# Antibody mutations against a molybdate transport regulator

The target is the molybdate transport system regulatory protein from Halomonas.

Target sequence: MTRTRHDRPTFQLRLVADRDVVLGPGKADLLAAIAREGSISAASRSLNMSYKKAWQLIETMNRHLPGEVIATSTGGSRRGGAHLTPLGEELLARYRTLQRRLDPEACDDARALLELITASGDD

Starting Fv, with heavy (HC) and light (LC) chains each numbered sequentially: VH: EVQLQQSGPELVKPGASVKISCKASGYTLTDYLTNWVKQSHGKNLEWIGLIFLEEDITRYNQKFKGKATLTVDKSSRTAYMELLSLTSEDSAVYYCARLGIVAPSNTVWGAGTTVTVSS VL: DIQMTQTTSSLSASLGDRVTISCRASQDIKKYLHWYQQKPDGTVNLLIFYAKYLKSGVPSRFSGSGSGTDYSLTISNLEQEDIATYFCQQASISPRTFGGGTKLEIK

The predicted pose of the binder on its target:
């Protein structure tokens, strides 16, 4: 069983500041999963990542933003409950919009670049 | 530029349901969250919830869970809110809106849909 | 939920006056506060975002200030077109919540 990604060329969008990837496909997927699942624990399981890794990604985003992307509830019967803050909601929405603009169905330059890679002698 | 067009006024009886629409133009639906806001008696504004198109995610104000259901139709670029088990307390103007927090050029409100519940 | 309080529900002032509308949050909202203007016809426009920044196209006679739990909107040189109801809204924590509004009338 191979663990490699698909053989087809693709784009990945990353927002970088200093030495950090502030936002990329993984962090956007995490924000979406938290919004769907209502907890960081459930979100991390749905993405096959550790709870510790999920918090590291959240902290990286928060470090570069004027506020927090996640609000958590503390205490009570449901530990680790979480949802996006309005900042987190806007961040996710804007990132997904940019991702779609790089979609080769929507962007001629993206399509042309991907075709150059396949046309270089691959059949 | 973005415009949000809402369906017209509704006069309904108690106990019925109503479904109101909000159609986006000038952009793809995936560019934005659609928020819904209730305004009672021309004054009190309450956030009902929001819906992400691409993520199939809704978030509700707890007060409106069981009262409102938010959906979207990607092909028609239309968001919907259904209000269930209507009472006179549901009589209000309902707005759909894009509510930005740091990039205000993205904030747009629909013109509102008046719902009147009368016996 | 964060309660947003606008203690003045209505006020009346003369053309050219300077007025200040207050908004208080039940907890720190970290300047995630917006001011909206609702015209008599129901049209809602954003005026001020993140406590103090004007939306493009909003006249400079509008200004916002505040931090923590206490915020204000100031309108200088009141004009006839400023007849409206003004709402604050916090966007720090879900659910987003609004103040009760301040209706401004011009004598």
């Amino acid at each position: 069983m191979t663990r490699t990604r698909h053989d087809r060329p693709t784009f990945q969008l990353r927002l970088v500041a200093d030495r950090d990837v502030v936002l990329g496909p993984g962090k956007a997927d995490l924000l979406a999963a938290i919004a769907r699942e209502g907890s960081i624990s459930a979100a991390s399981r749905s993405l096959n990542m550790s709870y510790k890794k999920a918090w590291q990604l959240i902290e990286t985003m928060n470090r570069h933003l004027p506020g927090e992307v996640i609000a958590t509830s503390t205490g009570g019967s449901r530990r680790g409950g979480a949802h996006l803050t309005p900042l987190g909601e806007e961040l996710l929405a804007r990132y997904r919009t940019l991702q779609r603009r790089l979609d080769p169905e929507a962007c001629d330059d993206a399509r042309a670049l991907l075709e150059l890679i396949t046309a270089s002698g691959d059949d | 530029e973005v415009q949000l067009q809402q369906s017209g006024p509704e006069l309904v009886k108690p106990g019925a349901s109503v479904k109101i629409s909000c159609k986006a133009s000038g952009y793809t639906l995936t560019d934005y969250l659609t928020n819904w806001v209730k305004q009672s008696h021309g004054k009190n504004l309450e956030w009902i919830g929001l819906i992400f198109l691409e993520e199939d995610i809704t978030r509700y104000n707890q007060k409106f869970k069981g009262k409102a259901t938010l959906t979207v139709d990607k092909s028609s670029r239309t968001a919907y809110m259904e209000l269930l088990s209507l009472t006179s307390e549901d009589s209000a103007v309902y707005y759909c809106a894009r509510l930005g927090i740091v990039a205000p050029s993205n904030t747009v409100w629909g013109a509102g849909t008046t719902v009147t519940v009368s016996s | 939920d964060i309660q947003m309080t606008q203690t003045t529900s209505s006020l009346s002032a003369s053309l050219g006056d300077r007025v200040t509308i207050s908004c208080r949050a039940s907890q720190d909202i970290k300047k995630y506060l917006h001011w909206y203007q609702q015209k008599p016809d129901g049209t809602v426009n954003l005026l001020i975002f993140y406590a103090k920044y004007l939306k493009s196209g909003v006249p400079s006679r509008f200004s916002g200030s505040g931090s923590g739990t206490d915020y204000s909107l100031t309108i200088s040189n009141l004009e006839q077109e400023d007849i409206a109801t003004y709402f604050c809204q916090q966007a720090s924590i879900s659910p987003r919540t609004f103040g009760g509004g301040t209706k401004l009338e011009i004598k």

All structures and binding effects here are model predictions, not experimental findings.

## The HC CDR2 loop and the LC contacts

Rank HC E54->D / HC N106->Y / LC R96->Y against the starting design: which is predicted to bind more strongly? The starting design, by far. There, HC E54 forms a salt bridge with target R100, HC N106 rests against target R94, and LC R96 against target P86. The candidate cannot be placed reliably on the target, so its contacts offer no explanation.

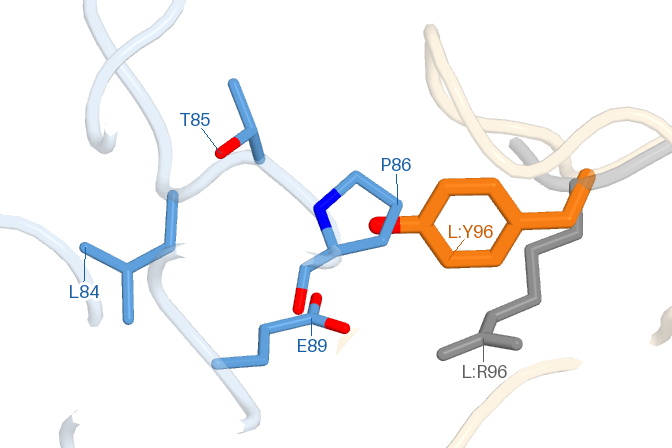
LC R96->Y laid onto the earlier pose, with the old side chain gray, the new one orange, and target L84, T85, P86 and E89 blue. Each close-up shows one of several predicted models, with close polar atoms joined by dashes; some don't hold up in repeat predictions, and the text doesn't count them.

Is HC E55->D / HC R59->Y / LC Y32->F expected to bind worse? No, far better, and it becomes the current lead. HC R59 only grazes target H83, whereas tyrosine lies against target A35, H83, L84 and E89 and hydrogen-bonds to the L84 backbone. The shorter HC D55 keeps the salt bridge to target R96, gives up the one to R36 and meets A32. LC F32 trades hydrogen bonds to the backbone of target P66 and G67 for packing. Closer packing may explain the gain, but no mutation can be credited alone.

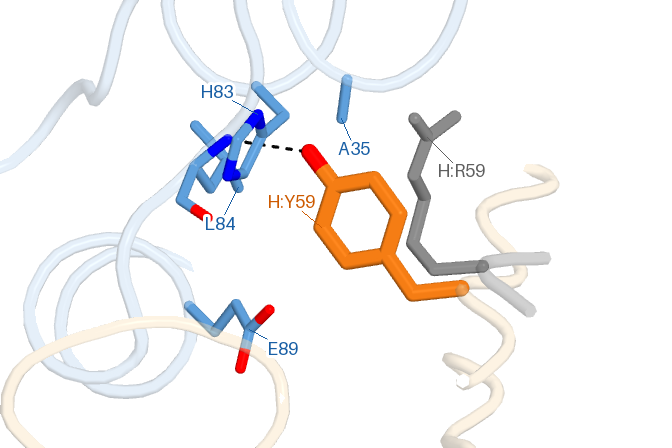
HC R59->Y beside target A35, H83, L84 and E89.

In which direction does HC Y32->F / HC P104->A / LC I93->V push predicted binding? Nowhere much, so the lead stays. Without its hydroxyl, the HC 32 ring in CDR1 loses a hydrogen bond to target R94 and moves from A93 and R94 to the target's R96, T97 and R100, perhaps an even exchange. The other two positions make little contact before or after.

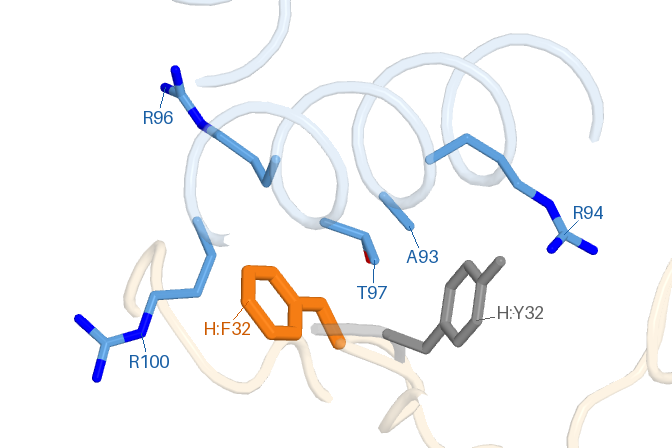
HC Y32->F with target A93, R94, R96, T97 and R100.

Relative to the current lead, is LC F32->Q / LC Y50->D a tighter or looser binder? Looser, the model says. LC F32 in CDR1 covers target P66 and G67, and LC Y50 in CDR2 also meets P66. Neither polar replacement holds a contact, suggesting that this proline-bearing loop suits aromatic faces.

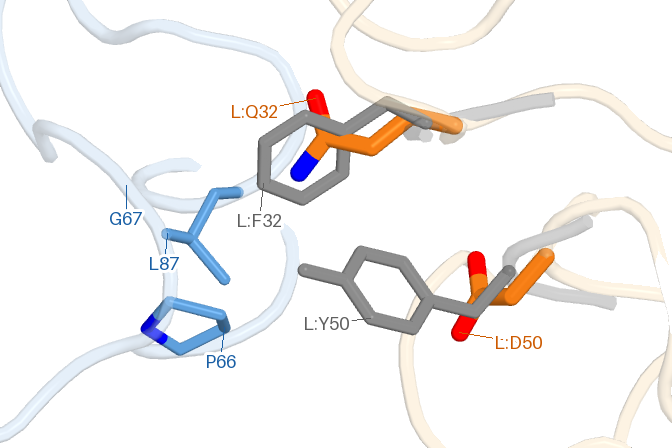
LC F32->Q / LC Y50->D near target P66, G67 and L87.

How would binding shift with HC T30->L / HC Y59->R / HC P104->A? It is predicted to hold about level, and the lead is retained. HC R59 gives up most of the tyrosine's packing but forms a salt bridge with target E89, while LC R96 loses its own. HC L30 and HC A104 make no lasting contact. New packing by HC I101 on target E90 and HC N106 on target R94 may help compensate.

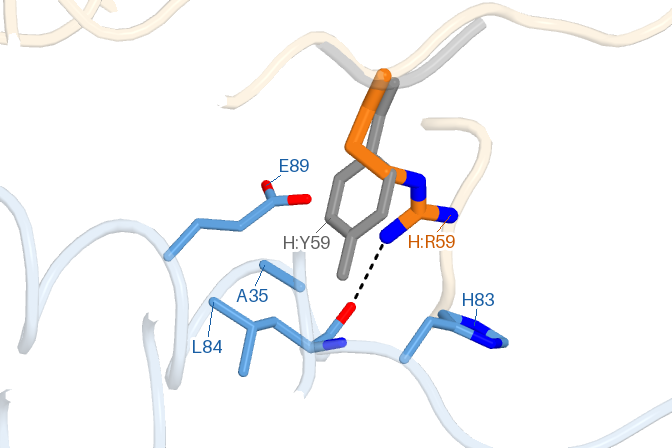
HC Y59->R with target A35, H83, L84 and E89.

Rank HC D56->E / HC Y59->K / LC R96->W against the current lead: which binds more strongly? The lead, by a wide predicted margin. HC D56 merely brushes target R36, but HC Y59 packs broadly, and LC R96 touches target P86 and pairs with E89. The candidate has no dependable pose. Both candidates with a large aromatic at LC 96 share that fate, hinting at a poor fit there.

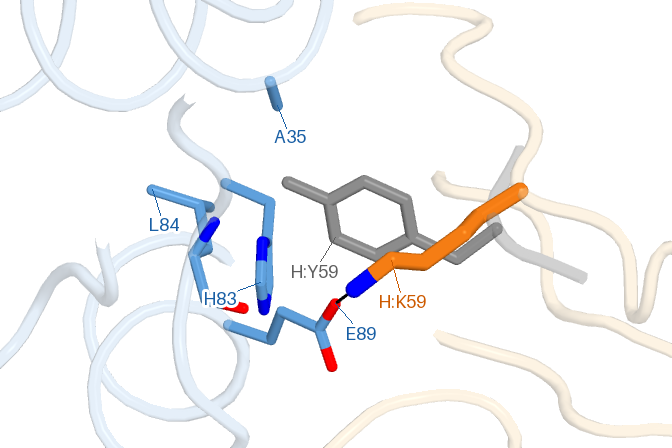
HC Y59->K near target A35, H83, L84 and E89.

## Along the target helix bearing E89, E90 and R94

Is HC I101->T / HC P104->A going to bind worse? No, it is predicted to bind better, and both CDR3 mutations enter the current lead. HC T101 keeps isoleucine's contact with target P86 and its backbone hydrogen bond to E90, adding packing on target L87 and a side-chain hydrogen bond to E90. Threonine's methyl and hydroxyl plausibly suit this mixed nonpolar and acidic patch. HC A104 loses only a faint touch on target R94 and has appeared in two neutral candidates, so threonine is the likelier cause, though untested alone.

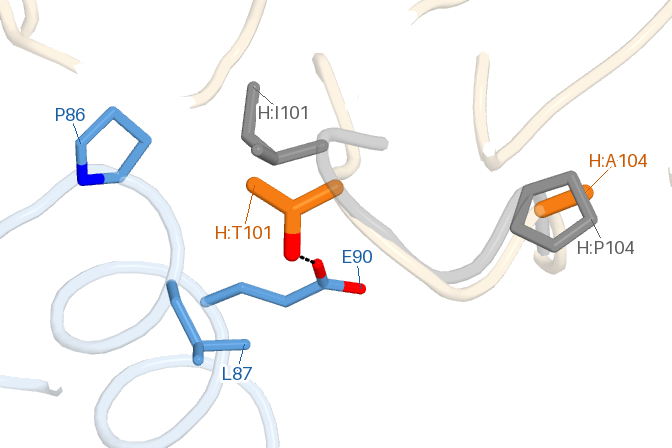
HC I101->T / HC P104->A with target P86, L87 and E90.

In which direction does HC Y27->V / HC A103->T push binding? In the model it stays put, as does the lead. HC V27 loses the ring's contact with target R101. HC T103 hydrogen-bonds to target E90 and R94, which alanine scarcely reaches, but bonds to those residues from HC V102 and HC S105 disappear. Gains and losses seem to cancel.

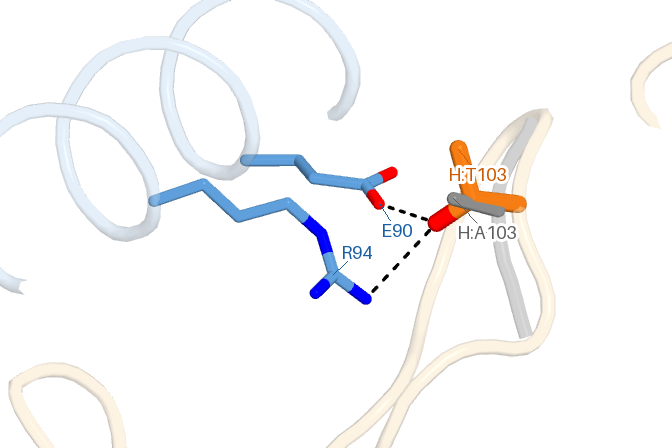
HC A103->T beside target E90 and R94.

Is HC Y32->F / HC Y59->R tighter or looser than the current lead? Neither; computed affinity is about equal, and the lead stands. The HC 32 ring shifts from target R96, T97 and R100 to A93 and T97. HC R59 engages only target H83, and LC R96 loses its bridge to target E89. Neither that bridge nor the broad packing of HC Y59 appears essential.

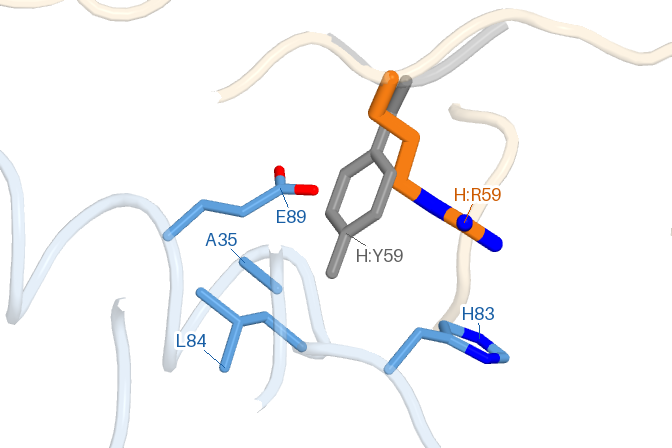
HC Y59->R alongside target A35, H83, L84 and E89.

How would binding shift if the binder took on HC F52->Y / HC Y59->R / LC R96->V? It is expected to weaken. HC F52 sits against target E89, L92 and A93, while tyrosine meets target A93 and R96. LC V96 still touches target P86 but cannot pair with E89, which HC R59 takes over. Since HC R59 is tolerated in other candidates, suspicion falls on the added hydroxyl at a largely nonpolar site, the shortened LC 96, or both.

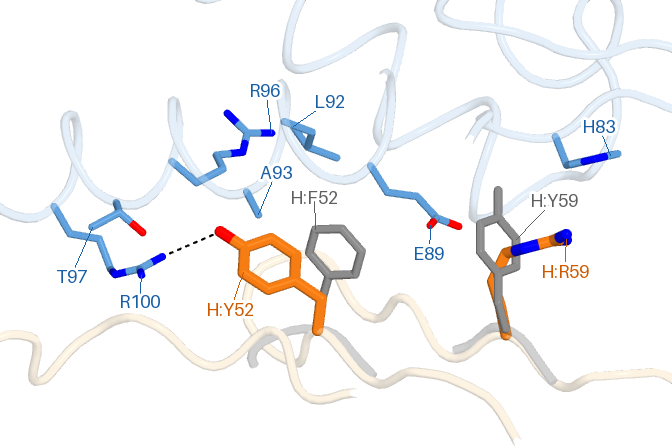
HC Y59->R / HC F52->Y with target H83, E89, L92, A93 and R96.

Rank HC L53->Y / HC D56->Y / HC T101->F against the current lead: which is stronger? The lead is predicted to be much stronger. The tyrosines replace glancing contacts with target R100 and R36 and find no stable partner. HC F101 retains target L87 but loses P86 and both hydrogen bonds to E90, and HC V102 also releases E90. The ring is probably too bulky for this spot.

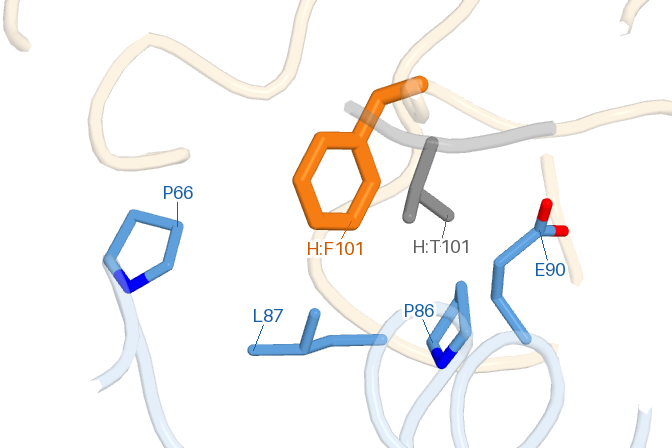
HC T101->F among target P66, P86, L87 and E90.

## The CDR3 loops and the interface rim

Is HC L50->I / HC S105->L / LC S94->E predicted to bind worse? Yes, far worse, and the pose shifts. HC 50 touches target E89 either way. HC L105 abandons serine's hydrogen bonds to target R94 and contacts E90 instead. LC S94 skims target P86, whereas glutamate meets target H83 and brings negative charge near E89. Repulsion and lost hydrogen bonding may both contribute.

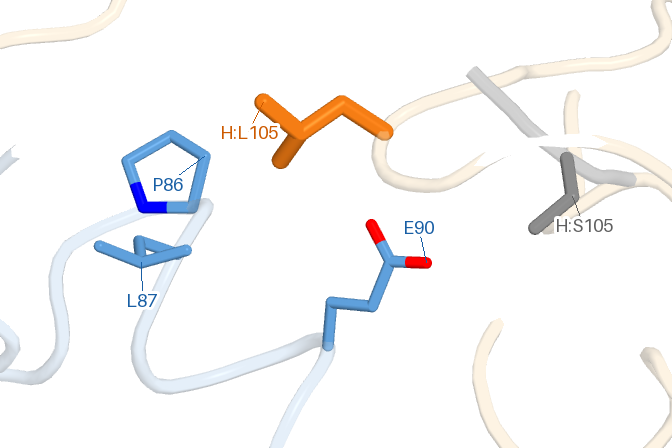
HC S105->L near target P86, L87 and E90, with the old binder laid onto the new pose.

In which direction does HC E54->L / HC S105->F / LC F32->I push modelled binding? Downward. HC L54 exchanges the salt bridge to target R100 for packing on target R96. HC F105 loses the hydrogen bonds to target R94, and LC I32 no longer holds target P66 and L87. Any of these losses could account for the decline.

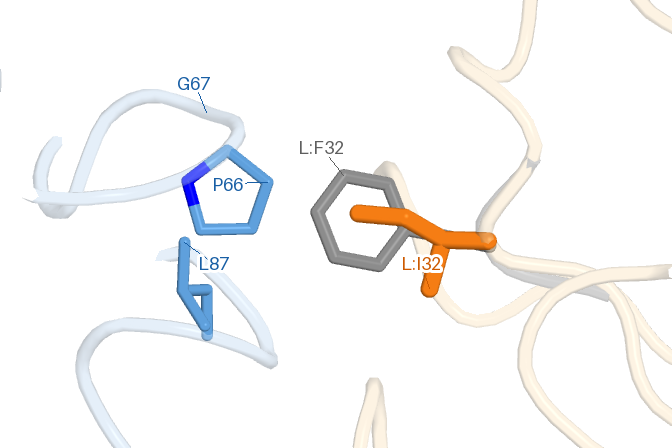
LC F32->I beside target P66, G67 and L87.

Relative to the current lead, is HC T28->S / HC Y32->F / HC R98->H tighter or looser? Neither, by prediction, so it is not carried forward. HC 28 and HC 98 have no persistent target contact in either form. HC F32 covers target R96, T97 and R100 just as tyrosine does, again suggesting that the hydroxyl is dispensable.

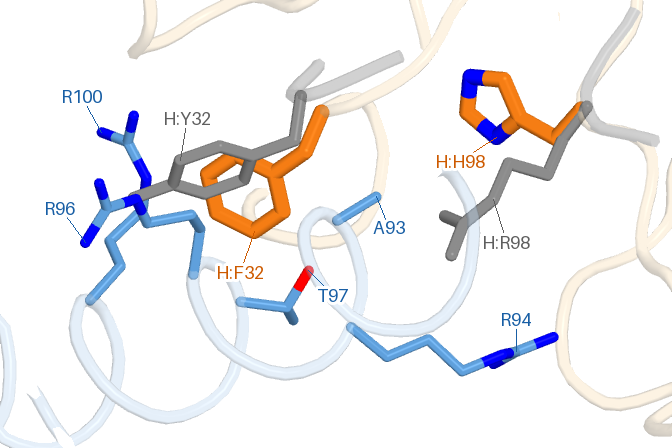
HC Y32->F / HC R98->H with target A93, R94, R96, T97 and R100.

How would binding shift with HC A103->K / LC I93->V? The model expects it to weaken. HC K103 loses alanine's faint contact with target E90 and only grazes R94, while LC 93 stays marginal to target P86. Nearby, HC S105 loses its backbone hydrogen bond to target R94. Lysine may sit poorly beside that arginine, but the direct contacts explain little.

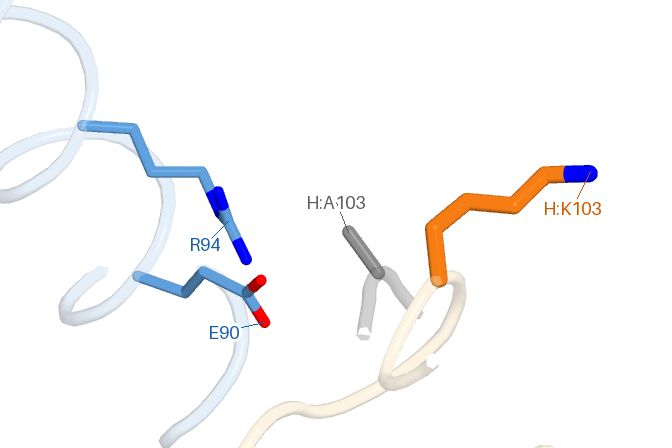
HC A103->K near target E90 and R94.

## The whole interface

The best design carries HC E55->D / HC R59->Y / HC I101->T / HC P104->A / LC Y32->F. It is predicted to bind far better than the start, with moderate confidence in its interface.

Final sequence: VH: EVQLQQSGPELVKPGASVKISCKASGYTLTDYLTNWVKQSHGKNLEWIGLIFLEDDITYYNQKFKGKATLTVDKSSRTAYMELLSLTSEDSAVYYCARLGTVAASNTVWGAGTTVTVSS VL: DIQMTQTTSSLSASLGDRVTISCRASQDIKKFLHWYQQKPDGTVNLLIFYAKYLKSGVPSRFSGSGSGTDYSLTISNLEQEDIATYFCQQASISPRTFGGGTKLEIK

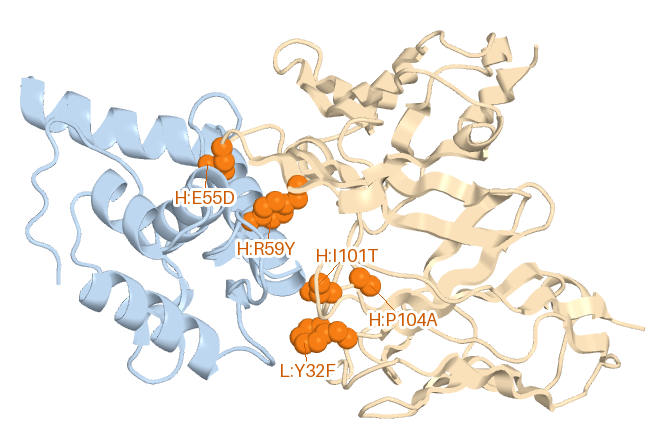
The final complex, with the target pale blue, the binder pale orange and side chains that differ from the start as orange spheres.

Because mutations come in groups, each positional preference is an inference. The predictions favor small hydroxyl-bearing residues in HC CDR3: T101 at target P86, L87 and E90, and S105 at target R94. They favor aromatics at LC 32 and LC 50 over target P66, phenylalanine at HC 52 against target L92 and A93, and arginine at LC 96 beside target P86 and E89. Acidic HC E54 and HC D55 complement target R100 and R96. HC 59 accepts tyrosine or arginine, and HC 32 tyrosine or phenylalanine.

The predictions disfavor bulky nonpolar replacements for HC T101 and HC S105, large aromatics at LC 96, and removal of the LC rings over target P66. They also caution against like charges near target E89 or R94.